Designing a helical minibinder against a soapwort protein

The target was a pectinesterase inhibitor domain-containing protein from Saponaria officinalis, possibly just one domain of it.

Target sequence: MYTKTAQLVILVLLTISLHNPRSVNGDDDLVTRLCKSTSSSAECRVCVASVSVDTGLPTTDIGVVEYVMACGTTAIEHVYKDAYAYKSKATDPALKDALHVCHDLGEAAKPSANQVRYDVRIRDFNSAKAIISSQILAVNACADHAKSKGVQLPQEMYRDLEIVNNFWDGMVLKMLDSLH

The starting binder was a 75-residue minibinder with three helices: MSSRLDKLIAILQEFISDLEAERDADPAALREAAIYAEDFLAKLRREADRTDGDDDRREALEEAERRIQRILDSL

The site was mostly helical. It combined small and nonpolar target residues, including Ala42, Val46, Ala49 and Val53, with charged ones such as Glu43, Arg45 and Glu162. The binder faced it with its first and second helices. All structures here were computer models, and all binding outcomes were predictions from those models, not measurements. Each variant was made from the working design, the best one so far, and compared with it. Mutations always refer to binder residues.

When Phe40→Thr and Leu44→Asp were modeled together, the complex was destabilized. On helix 2, Phe40 had rested against target Val46, Ala49 and Ser50, and Leu44 against target Val53. The variant could not be placed reliably, so its contacts were unknown. Smaller, polar side chains probably suited this nonpolar surface poorly, though neither mutation could be blamed alone.

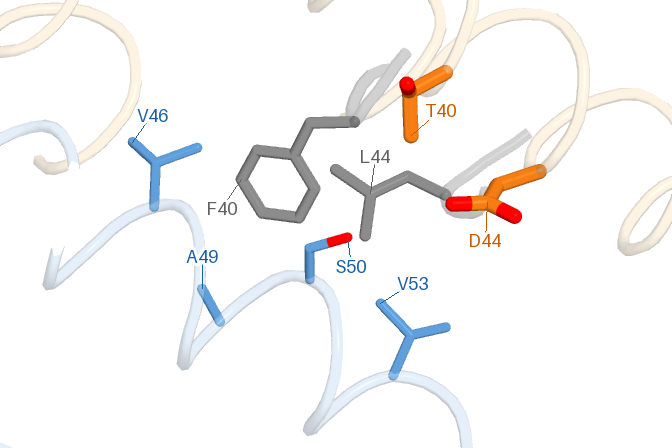
Phe40→Thr and Leu44→Asp, laid onto the earlier pose near target Val46, Ala49, Ser50 and Val53, with old side chains gray, new ones orange and target residues blue. Only one of the repeated predictions is pictured each time, with dashes for its possible hydrogen bonds; a bond that most other predictions lack is treated as absent in the text.

Introduced into helix 1, Ile11→Trp was a predicted setback for binding. Ile11 had touched target Ala49, and the variant had no trustworthy pose. An alanine lets a neighboring helix come close, so the bulky indole may have lacked room.

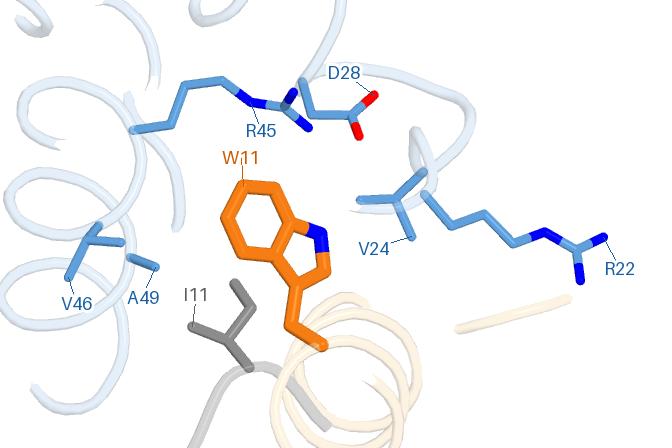
Ile11→Trp with target Arg45, Val46 and Ala49.

The Ala29→Arg variant was expected to bind more tightly than the working design. Ala29, on helix 2, had made no lasting contact, whereas arginine formed a salt bridge with target Glu162, and the pose shifted. A long, positive side chain plausibly reached an acidic area that alanine could not. This became the working design.

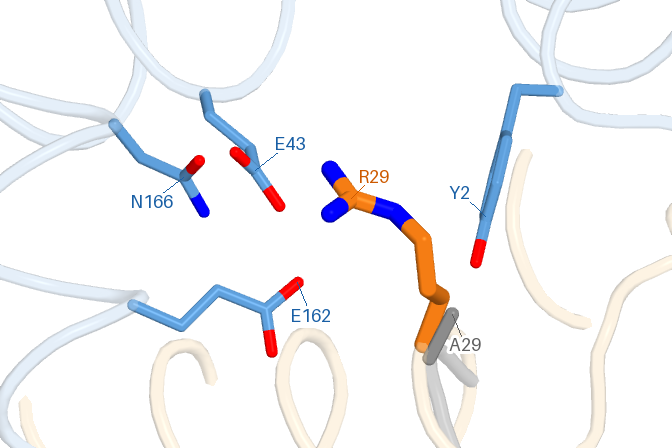
Ala29→Arg, with the old binder laid onto the new pose, near target Glu43, Glu162 and Asn166.

With Phe15→Leu, predicted binding was greatly diminished. The helix 1 ring had lain against target Ala42 and Val46, and without it the binder's placement became uncertain. Leucine is also hydrophobic, so the ring's size and flat shape seemed to matter.

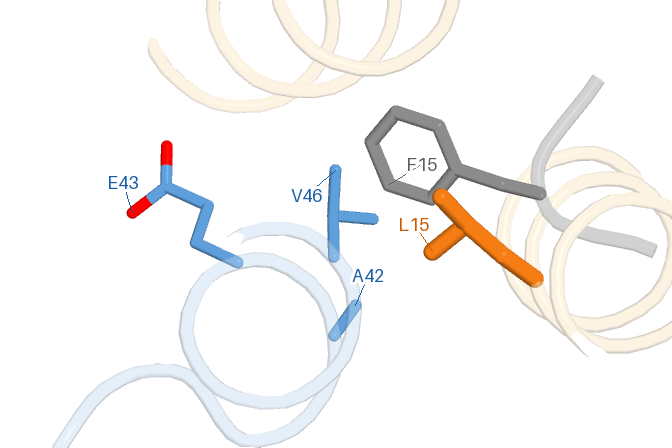
Phe15→Leu with target Ala42, Glu43 and Val46.

Modeling Phe15→Tyr with Phe40→Asp strongly destabilized the complex. Both phenylalanines had contacted target Val46, and Phe40 by now also reached target Val53. No dependable pose emerged. Burying a carboxylate is costly, which could explain the loss, but the effect of the tyrosine hydroxyl could not be separated from it.

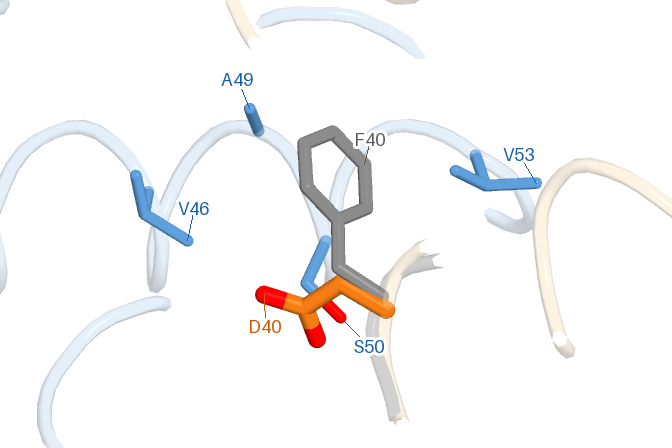
Phe40→Asp, laid onto the earlier pose near target Val46, Ala49, Ser50 and Val53.

Together, Tyr36→Met and Ala42→Gly were a large predicted improvement for binding. On helix 2, Tyr36 had touched target Val46, Cys47 and Phe167, while methionine settled against target Glu43 and Val46. Binder position 42 had no persistent contact before or after. Flexible methionine may have fitted better than a rigid ring, but the contacts did not explain so large a gain, and neither mutation was tested alone. Both entered the working design.

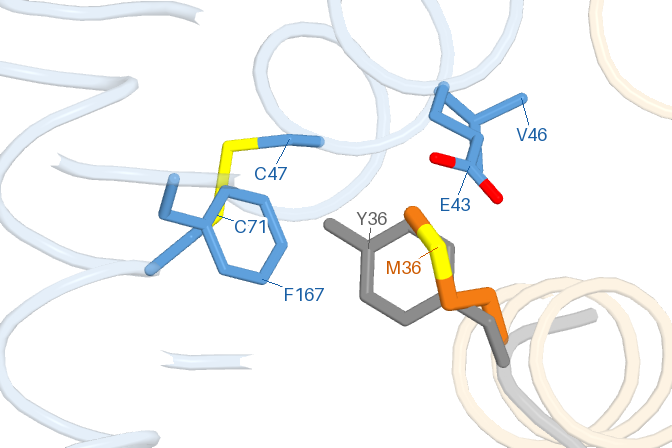
Tyr36→Met with target Glu43, Val46, Cys47 and Phe167.

The Lys43→Gln variant was predicted to bind much less tightly than the working design. Lys43, on helix 2, had hydrogen-bonded to target Ser50 and leaned on both Ser50 and Val53. Glutamine kept the serine contacts and added a hydrogen bond to that residue's backbone, but both it and binder Leu44 lost target Val53. The added bond apparently did not repay the lost packing.

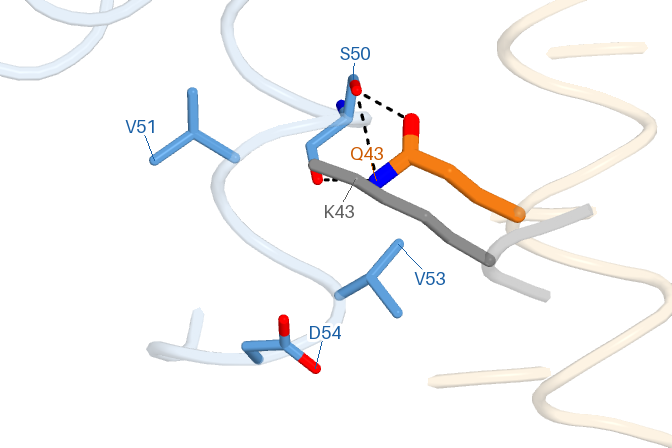
Lys43→Gln with target Ser50, Val53 and Asp54.

Phe15→Leu was tried again on the newer working design, and predicted binding fell sharply. The ring had covered target Ala42, Glu43 and Val46, whereas leucine met target Arg45 and Val46. Binder Leu8 and Ile11 both left target Ala49, and binder Arg4 lost its hydrogen bond to the backbone of target Ser52. New salt bridges, from binder Asp18 to target Arg45 and binder Glu32 to target Arg159, did not compensate. The ring probably helped seat all of helix 1.

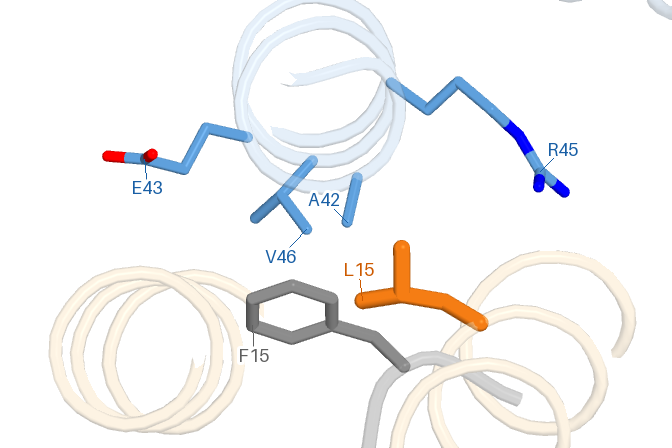
Phe15→Leu with target Ala42, Glu43, Arg45 and Val46.

When Arg4→Leu was modeled, the complex was stabilized. Near the start of helix 1, arginine had hydrogen-bonded to the backbone of target Ser52 and Val53 and touched target Gly56. Leucine instead nestled against Leu57 in the target's loop. Exposed hydrogen bonds compete with water, so a nonpolar contact may have been worth more here. The mutation was carried forward.

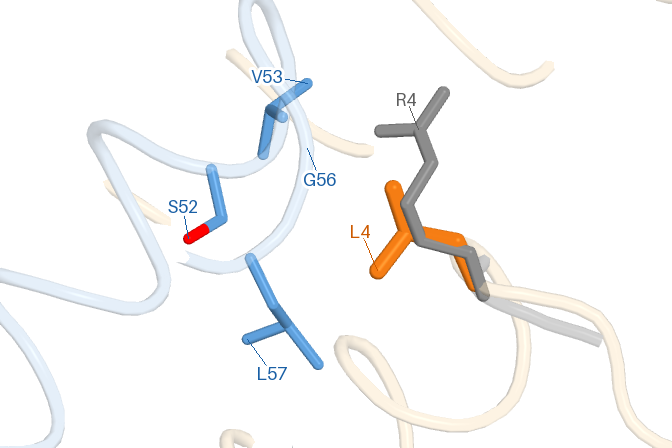
Arg4→Leu with target Ser52, Val53, Gly56 and Leu57.

In this new background, Lys43→Gln was a predicted setback. Lysine's only contact here had been with target Val53. Glutamine hydrogen-bonded to target Ser50, while binder positions 40, 43 and 44 all lost the valine. Binder Glu47 also lay close to target Asp54, a like charge. Lysine's long carbon chain likely supported the packing around the valine.

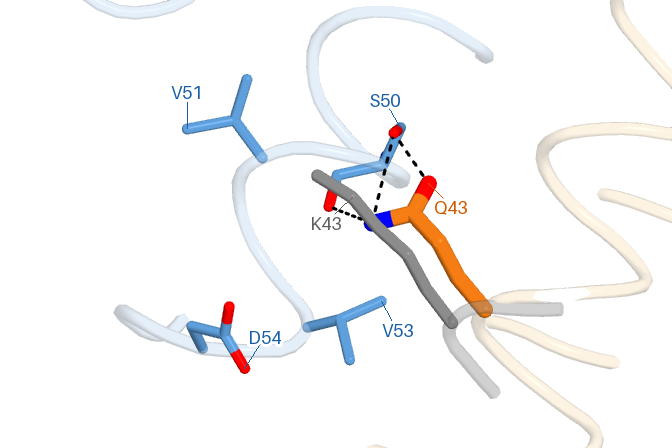
Lys43→Gln with target Ser50, Val53 and Asp54.

The Glu14→Asp variant was expected to bind about as well as the working design. Glu14, on helix 1, had formed a salt bridge with target Arg45, which the shorter aspartate did not maintain. That ion pair evidently contributed little. With no gain, Glu14 stayed.

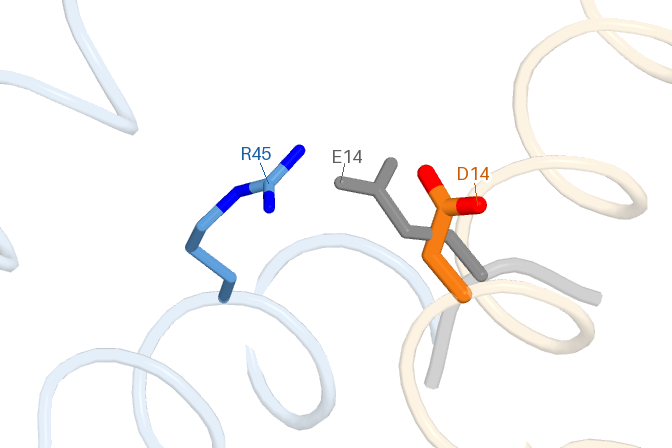
Glu14→Asp with target Arg45.

With Lys43→Gln and Arg70→Ser, predicted binding was diminished. Position 70, on helix 3, had no regular target contact with either side chain. Glutamine again bonded to target Ser50, with the same losses at target Val53 and the same meeting of acids. Since Lys43→Gln alone had behaved similarly, it was the likely cause.

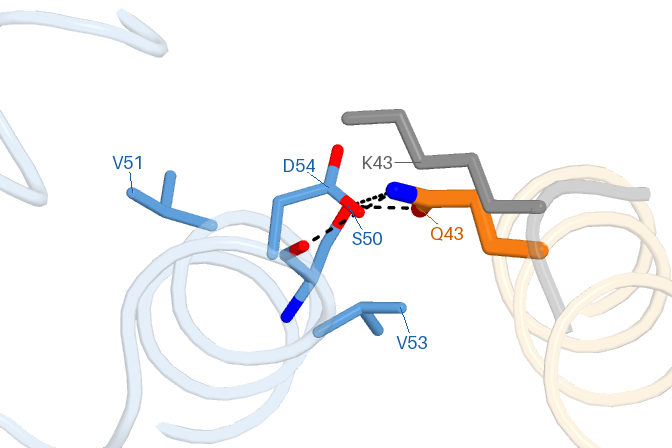
Lys43→Gln with target Ser50, Val53 and Asp54.

When Ser3→Ile and Glu32→Thr were modeled, the complex was essentially unaffected. Position 3, in a loop, stayed out of steady contact. On helix 2, Glu32 had paired with target Arg159 but sat near target Glu162, and threonine exchanged both for contact with target Ile163. Losing an attraction and a repulsion together may have balanced out. Neither mutation was kept.

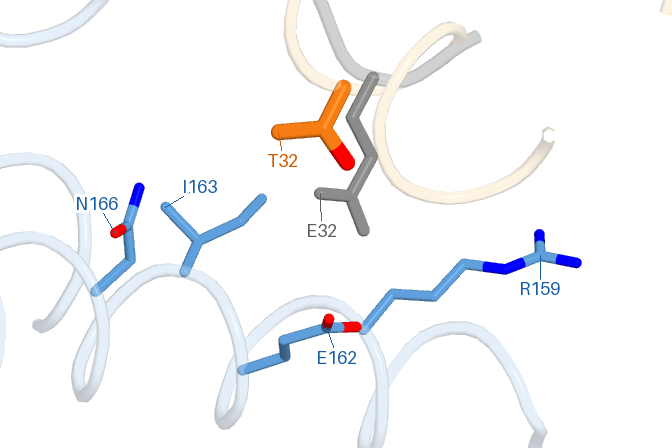
Glu32→Thr with target Arg159, Glu162 and Ile163.

Introduced into helix 1, Leu8→Ser was a major predicted setback. Leucine had fitted against target Ala49, Ser52 and Val53, while serine only grazed Ala49 and Val53. Binder Phe40, Lys43 and Leu44 also lost the valine, although Lys43 gained a hydrogen bond to the backbone of target Ser50 and a salt bridge with target Asp54. Leu8 seemed to hold together a hydrophobic cluster spanning both helices.

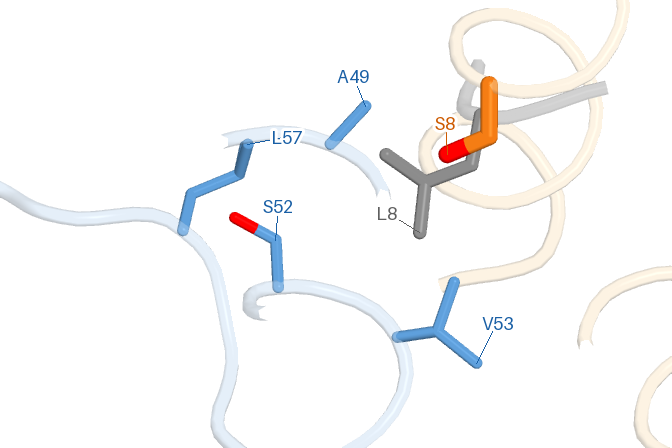
Leu8→Ser with target Ala49, Ser52 and Val53.

The variant combining Phe40→Leu and Lys43→Gln was predicted to bind far less tightly than the working design. Leucine kept target Val46, Ala49 and Ser50, and glutamine bonded to Ser50, but both positions lost target Val53, as did binder Leu44. The drop exceeded that of Lys43→Gln alone in this background, suggesting that the ring at position 40 mattered too.

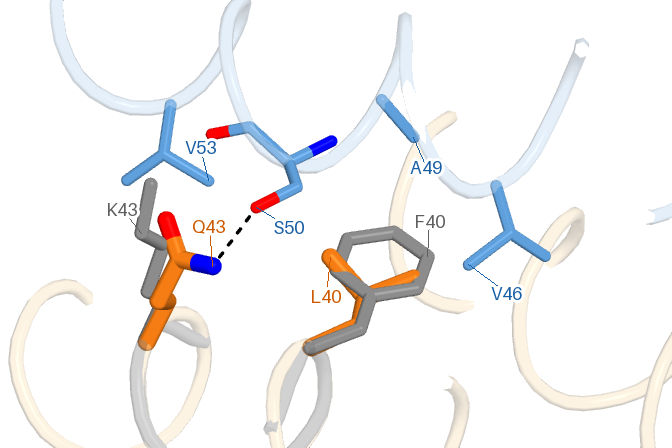
Phe40→Leu and Lys43→Gln, with the old binder laid onto the new pose, near target Val46, Ala49, Ser50 and Val53.

The best design overall carried Arg4→Leu, Ala29→Arg, Tyr36→Met and Ala42→Gly. It was predicted to bind far better than the starting binder, with a confidently modeled interface. In that model, binder Arg29 paired with target Glu43 instead of Glu162, and binder Met36 also reached target Cys47 and Phe167.

Final sequence: MSSLLDKLIAILQEFISDLEAERDADPARLREAAIMAEDFLGKLRREADRTDGDDDRREALEEAERRIQRILDSL

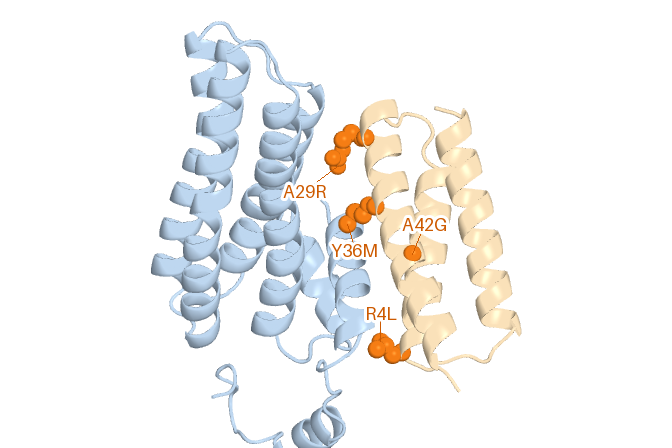
The final complex, with the target pale blue, the binder pale orange and side chains that differ from the start as orange spheres.

For this target, the predictions favored close nonpolar packing along its Ala42, Val46, Ala49 and Val53. On the binder, that meant phenylalanines at 15 and 40, leucine at 8, isoleucine rather than tryptophan at 11, and leucine at 4 to meet target Leu57. Lys43 and Leu44 completed the cover over target Val53. Methionine at 36 was favored, with Gly42 as its inseparable partner in these tests, and so was arginine at 29, facing the target's glutamates. The salt bridges from binder positions 14 and 32 appeared dispensable. The predictions argued against shrinking the aromatic rings, putting small polar or acidic residues into the hydrophobic cluster, and trading packing on target Val53 for hydrogen bonds to target Ser50.